Designing a minibinder against a DUF104 domain-containing protein

The target is a DUF104 domain-containing protein from Chloroflexota.

Target sequence: MIYKVSYVVVGKKHPGEIINMDTPPRVGDRVQLGDEMFEITEVVDLMPPRGEFAYLHATCRPVKQTSSTTETEDH

Starting binder sequence: QNYENILKRAVRVFKNFLERKVPGDPDFIEFGEKYAQHVIQMFKDEYAKSSKSEAEEVFIAFYKGLLKIMRFVLKKKGLSFKEFMKEVNKALNQ

Co-folded model of the target and the binder:
Amino acid sequence: MIYKVSYVVVGKKHPGEIINMDTPPRVGDRVQLGDEMFEITEVVDLMPPRGEFAYLHATCRPVKQTSSTTETEDH
Amino acid sequence: QNYENILKRAVRVFKNFLERKVPGDPDFIEFGEKYAQHVIQMFKDEYAKSSKSEAEEVFIAFYKGLLKIMRFVLKKKGLSFKEFMKEVNKALNQ
Repeated sequence: MIYKVSYVVVGKKHPGEIINMDTPPRVGDRVQLGDEMFEITEVVDLMPPRGEFAYLHATCRPVKQTSSTTETEDH
Repeated sequence: QNYENILKRAVRVFKNFLERKVPGDPDFIEFGEKYAQHVIQMFKDEYAKSSKSEAEEVFIAFYKGLLKIMRFVLKKKGLSFKEFMKEVNKALNQ
């Protein structure tokens, strides 16, 4: 089964991408689109599988910097 | 066949519908449009590989998928899919 996944980015400007995958996308997974890393927040199947293909849309958002937020409130 | 143009018209109706219903949320409108546009790109890729005898079946499958995605997006804002479909059907002359 080949998973044709449409990645749609929210939270920043990014064109997204359609990628053929060997495994299904899952909420919480990380995916690299270009040079940037994203986290999947939703998965919707477009239609029942057709032949060897499954067609899916995945909503994803940027992975935020893991740095602490200690400087966000002051100054 | 002008299958791609039918899909493009449906997406135009969808974008216009979102603009009228949620005009204060341009990021959501962009999200909905991107979701729908990616279905068209997937269709184009599959249509290019299909034989003439398969072309209509491919179109019907992707048109149904497009409508499913649009319903999903409309549900996020509590918008009526039935109301939207009336506009799509009018625009496509069903």

All structures and binding effects described here are computed predictions, and none has been measured.

The first round tries E46->K. In the starting binder, E46 on helix 2 forms a salt bridge with target K4, and both packs against and hydrogen-bonds to target Y55. Carrying E46->K, the binder is predicted to interact far more weakly with the target. The variant cannot be placed on the target reliably, so there are no new contacts to read. A likely cause is that lysine turns the attraction to target K4 into repulsion. The starting design remains the incumbent, the best so far and the basis for the next replacement.

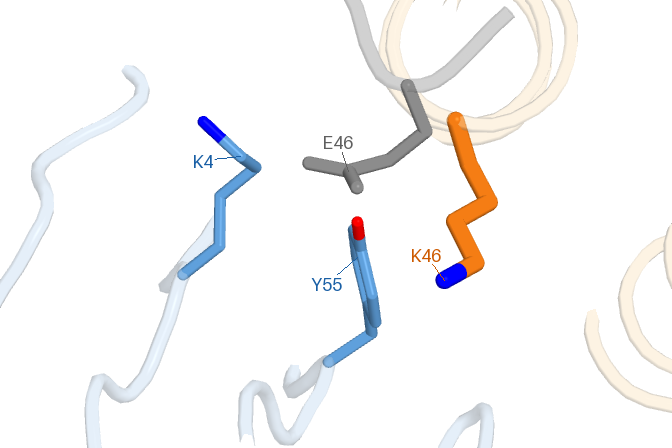
E46->K is shown beside target K4 and Y55, with the old side chain in gray, the new one in orange and the target residues in blue. Dashes in these pictures mark polar contacts in a single prediction; the description keeps to bonds found in a majority of the models.

Round 2 tries F62->G on helix 3, where the phenylalanine rests against target L46, M47 and Y55. When F62->G is introduced, the modelled complex is far weaker, and F62 stays. Glycine only grazes target M47, and several contacts elsewhere rearrange. Removing the ring probably leaves a hydrophobic patch uncovered, and glycine may also loosen the helix.

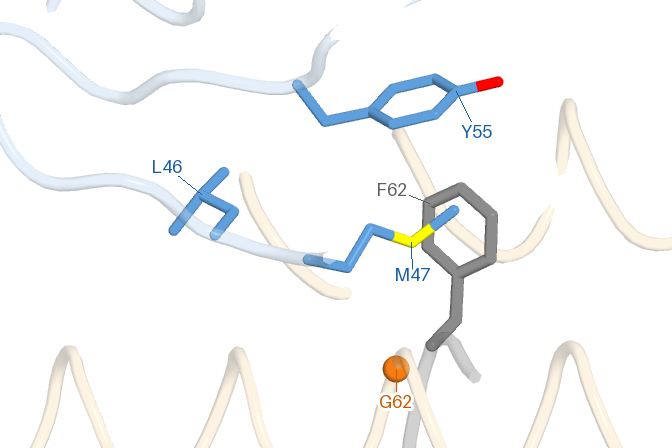
F62->G is shown with target L46, M47 and Y55.

Round 3 tries K34->Q/E46->D. Binder K34 touches target V8 and hydrogen-bonds to the backbone of target H14, while binder E46 engages target K4 and Y55. The variant is predicted to gain affinity and becomes the incumbent. Q34 keeps the backbone bond but leaves target V8. D46 keeps the glutamate's partners and adds a salt bridge to target R50, and binder E30 now lies against target K13. The shorter acid may fit better between the two positive charges, though neither replacement is tested alone, so the credit belongs to the pair.

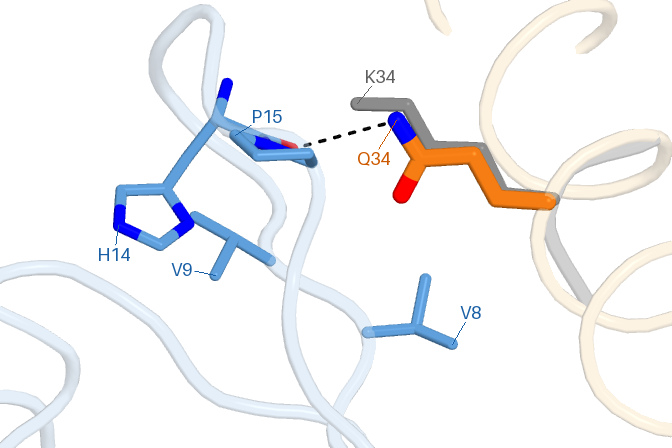
K34->Q is shown with target V8, V9, H14 and P15.

Round 4 tries Q34->P/F72->V. Binder Q34 bonds to the backbone of target H14, and F72 on helix 3 covers target E42 and V44. With both replacements, the binder is expected to hold the target more weakly than the incumbent does, and the pair is dropped. P34 touches target V8 but loses the hydrogen bond, V72 makes no lasting contact, and binder E30 lets go of target K13. Proline may distort helix 2, and valine may be too short to reach the target; their effects cannot be separated here.

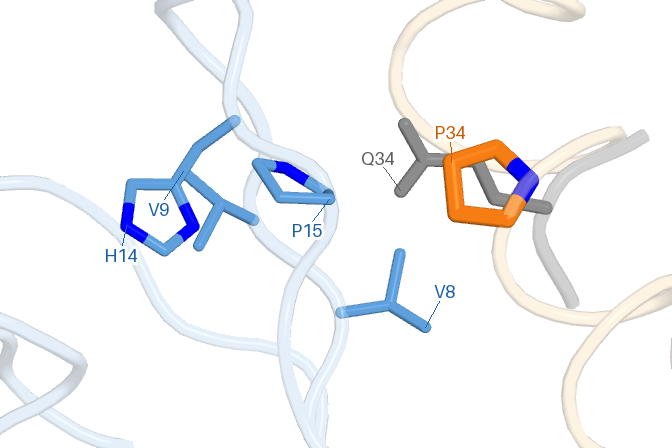
Q34->P is shown with target V8, V9, H14 and P15.

Round 5 tries K76->D, at a binder lysine that forms a salt bridge with target E42. With this replacement, the predicted complex is far weaker, so K76 is retained. D76 finds no steady partner on the target. The reversal probably costs a useful ion pair while bringing a negative charge toward an acidic residue.

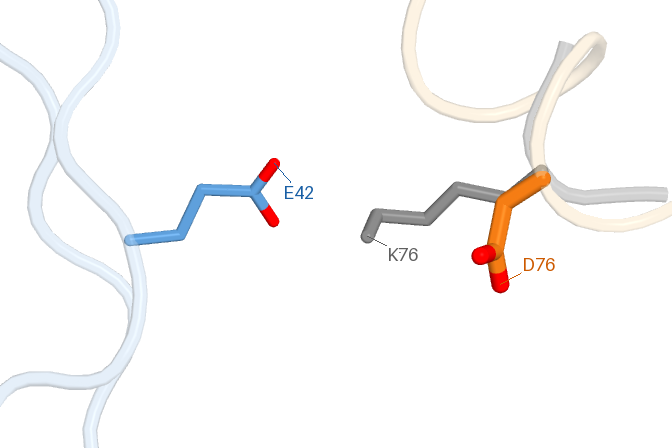
K76->D is shown with target E42.

Round 6 tries F31->L on helix 2, where the ring lies across the target strand residues V8, V10 and T59. The F31->L variant is predicted to gain affinity and is carried forward. Leucine touches only V10 of these, but binder Q34 gains a bond to the backbone of target P15, and binder K68 settles against target D45 and L46. Some other contacts are lost, including that of binder F62 with target L46. A smaller side chain at position 31 may let the helices seat more comfortably.

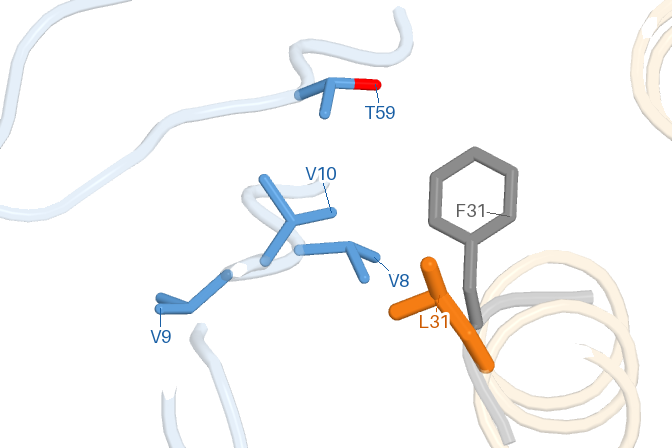
F31->L is shown with target V8, V9, V10 and T59.

Round 7 tries Y35->R. This binder tyrosine packs against target V8 and H57 and hydrogen-bonds to target T59. Carrying Y35->R, the binder has a stronger predicted interaction than the incumbent and takes its place. Arginine preserves those contacts and adds a hydrogen bond to target H57, while binder L31 loses touch with target V10. The long side chain probably does the ring's packing job while offering more hydrogen-bond donors to the polar residues on these strands.

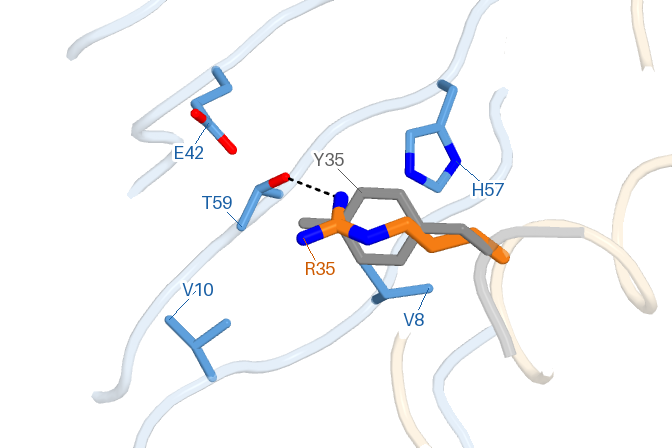
Y35->R is shown with target V8, V10, E42, H57 and T59.

Round 8 tries A61->G on helix 3. In the incumbent, the alanine only brushes the target loop residues M47 and R50. When A61->G is introduced, the modelled complex is about as tight as before, and A61 stays. Glycine still skims target M47, which suggests that the methyl group contributes little.

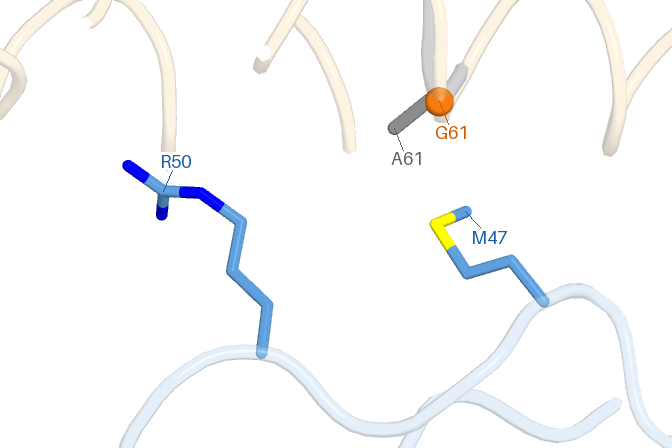
A61->G is shown with target M47 and R50.

Round 9 tries K68->T. On helix 3, K68 hydrogen-bonds to the backbone of target D45 and lies along that residue and target L46. The variant is expected to keep roughly the incumbent's affinity and is not adopted. Threonine makes only glancing contact with target V44, D45 and L46. The lysine's contacts may be worth less than they appear, perhaps because fixing a flexible side chain in place has its own cost.

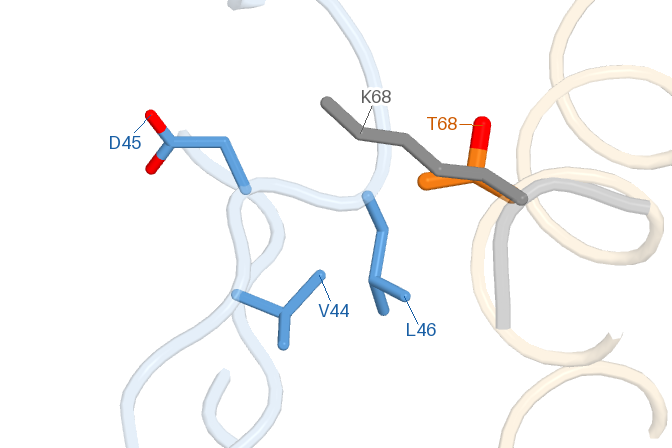
K68->T is shown with target V44, D45 and L46.

Round 10 tries M42->F on helix 2, where methionine sits on target K4, V5, S6 and I18. With M42->F, the binder's computed interaction about matches the incumbent's, so M42 remains. The ring keeps these partners and also reaches target L46 and Y55, while binder H38 loses contact with target G16. The site seems to accept either hydrophobic residue, and touching more of the target does not by itself improve a design.

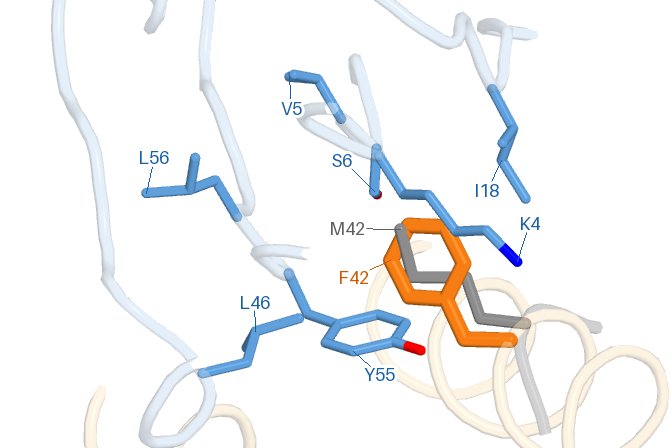
M42->F is shown with target K4, V5, S6, I18, L46, Y55 and L56.

Round 11 tries A48->K, at a helix 2 alanine with no persistent target contact. When the lysine is introduced, the predicted strength of the complex is essentially unchanged, and the incumbent stands. K48 does not engage the target either, presumably because the position lies outside the interface.

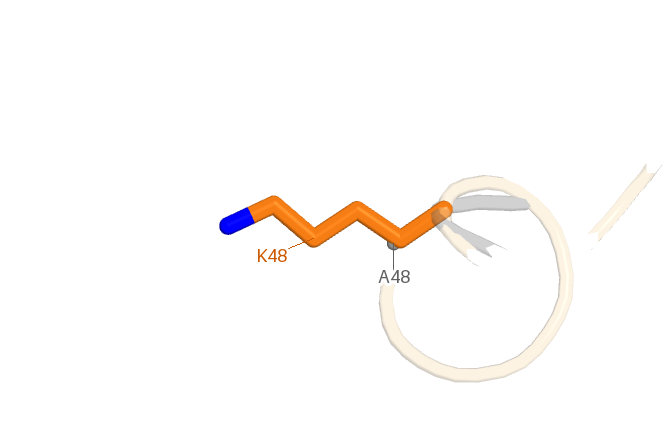
A48->K is shown with no target residue near enough to draw.

Round 12 tries Q41->V, at a binder glutamine that leans on target I18. The variant is predicted to keep about the same affinity and is set aside. Valine also rests on target I18, and the binder's own D45 gains a salt bridge to target K4. Either side chain seems adequate for this packing, and the contacts do not explain why the added bridge brings no gain.

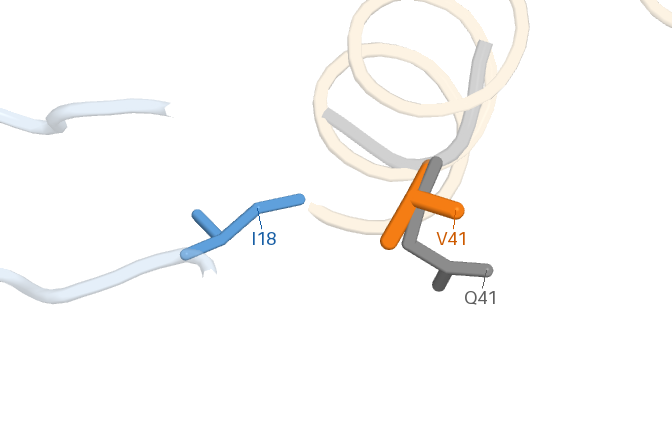
Q41->V is shown with target I18.

Round 13 tries V39->I/G65->L. Binder V39 on helix 2 packs against target L46, which G65 on helix 3 only just reaches. Carrying both replacements, the binder has a far weaker predicted interaction, and neither is kept. L65 contacts target L46, M47 and Y55, but I39 now scarcely meets target L46. Binder M42 also loses target K4, and binder F62 loses target M47. The added bulk may wedge apart a closely fitted region, though neither replacement can be blamed alone.

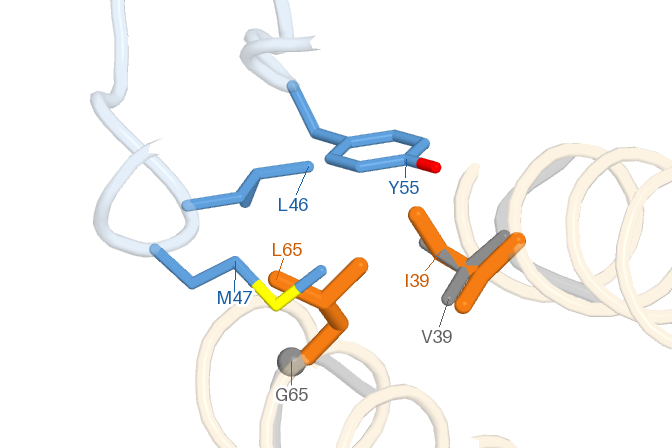
V39->I/G65->L is shown with target L46, M47 and Y55.

Round 14 tries I69->F/K76->W on helix 3. Binder I69 nestles among target V44, L46 and H57, and binder K76 pairs with target E42. When the two are introduced, the modelled complex is far weaker, and the incumbent stays. F69 has no stable target contact, W76 merely grazes target E42, and binder R35 and K68 lose their hydrogen bonds to target H57 and D45, respectively. The ring may not fit where isoleucine does, and the lost salt bridge echoes round 5, so either change could contribute.

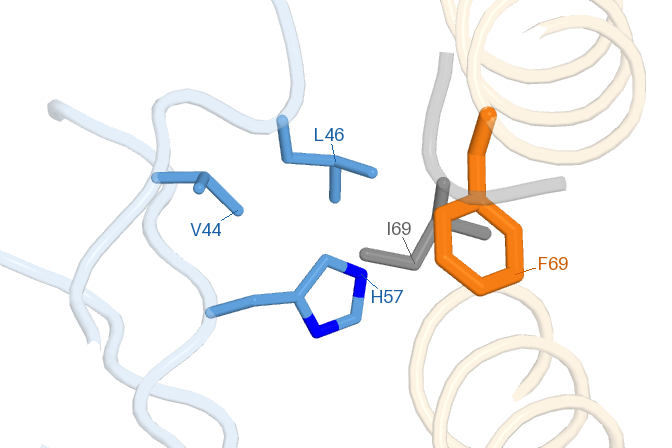
I69->F is shown with target V44, L46 and H57.

Round 15 tries L31->N. In the incumbent, this leucine rests on target V8. The variant is expected to retain about the same affinity, and L31 is kept. Asparagine hydrogen-bonds to the backbone of target V9, and binder H38 gains contact with target E17. The polar bond may offset the lost packing, which fits the idea that position 31 suits side chains smaller than phenylalanine.

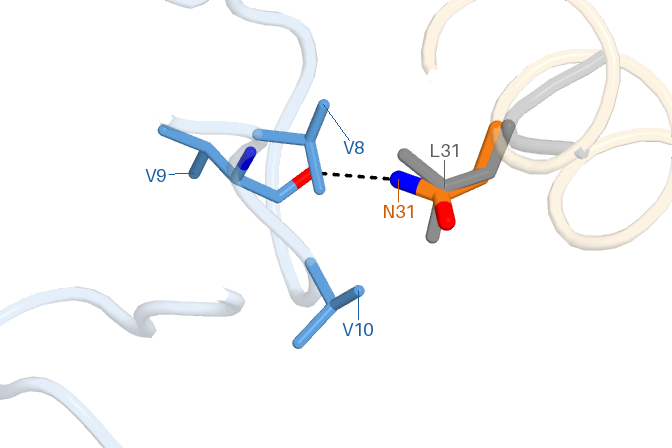
L31->N is shown with target V8, V9 and V10.

Round 16 tries Q41->E, returning to the binder glutamine that lies against target I18. Carrying Q41->E, the binder roughly equals the incumbent in predicted binding and does not replace it. Glutamate hardly reaches target I18, and binder D45 again pairs with target K4. Together with round 12, this suggests that position 41 is tolerant.

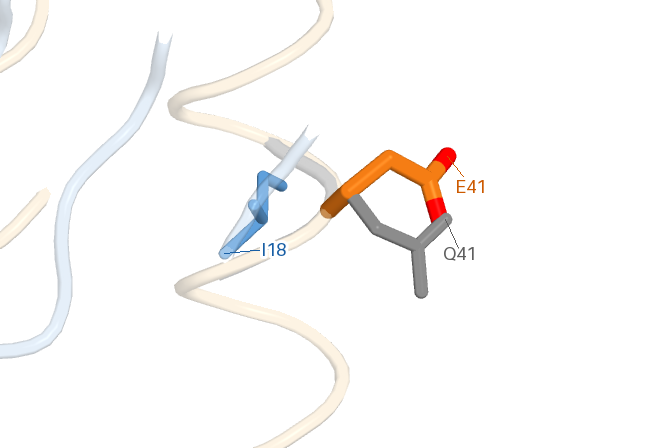
Q41->E is shown with target I18.

Round 17 tries F72->Y, at the binder ring that covers target E42 and V44. With tyrosine in place, the computed complex is about equally tight, so F72 stays. Y72 hydrogen-bonds to target E42 and still packs against target V44, which binder I69 no longer does. The new bond may only repay that loss, or the cost of taking the polar groups out of water.

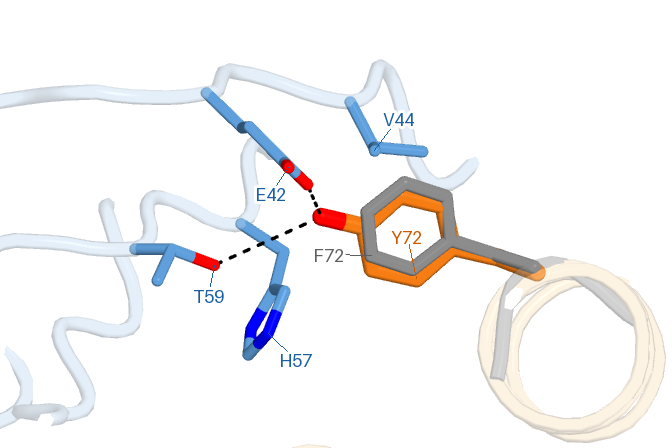
F72->Y is shown with target E42, V44, H57 and T59.

Round 18 tries E30->D, at a helix 2 glutamate in slight contact with target K13. The variant is predicted to keep about the incumbent's affinity and is not carried forward. The shorter aspartate has no steady target contact, suggesting that this marginal encounter matters little.

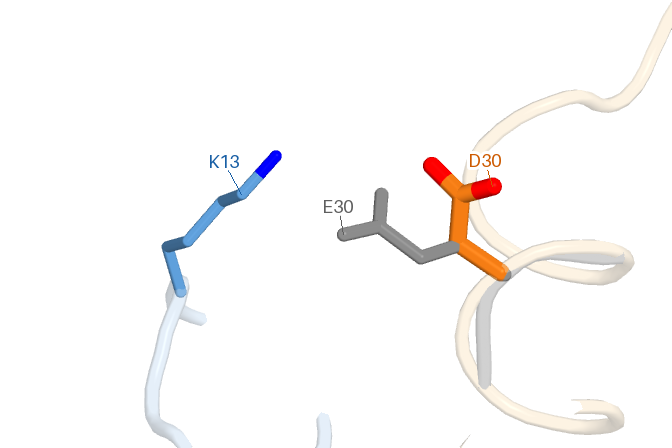
E30->D is shown with target K13.

The best design overall is the incumbent from round 7. It carries F31->L/K34->Q/Y35->R/E46->D and is predicted to bind far better than the starting design, with a confidently modelled interface.

Final binder sequence: QNYENILKRAVRVFKNFLERKVPGDPDFIELGEQRAQHVIQMFKDDYAKSSKSEAEEVFIAFYKGLLKIMRFVLKKKGLSFKEFMKEVNKALNQ

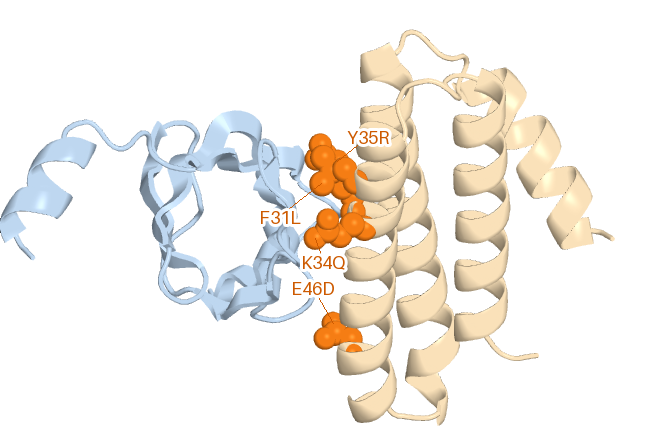
The whole final complex is shown with the target in pale blue, the binder in pale orange and the side chains that differ from the start as orange spheres.

For this target, the predictions favor a closely fitted hydrophobic center flanked by complementary charges. The center uses a large hydrophobic side chain at binder position 62 against target M47 and Y55, methionine or phenylalanine at 42, and the compact V39 and I69 around target L46. The flanks call for an acid at binder position 46, where aspartate reaches target K4 and R50, and a positive residue at 76 facing target E42.

Along helix 2, the predictions favor arginine at 35 to bond with target H57 and T59, and a side chain smaller than phenylalanine at 31. The best design also uses Q34 and H38 to bond to the backbone of the target's H14 and P15 loop, and an aromatic ring at 72 over target V44, although the need for these is never tested in isolation. Binder positions 30, 41, 48, 61 and 68 tolerate the replacements tried. The predictions argue against reversing the charge at 46 or 76 and against removing the side chain at 62. On the evidence of paired replacements only, they also discourage extra bulk at 39 and 65, aromatic rings at 69 and 76, and proline at 34 combined with a small residue at 72.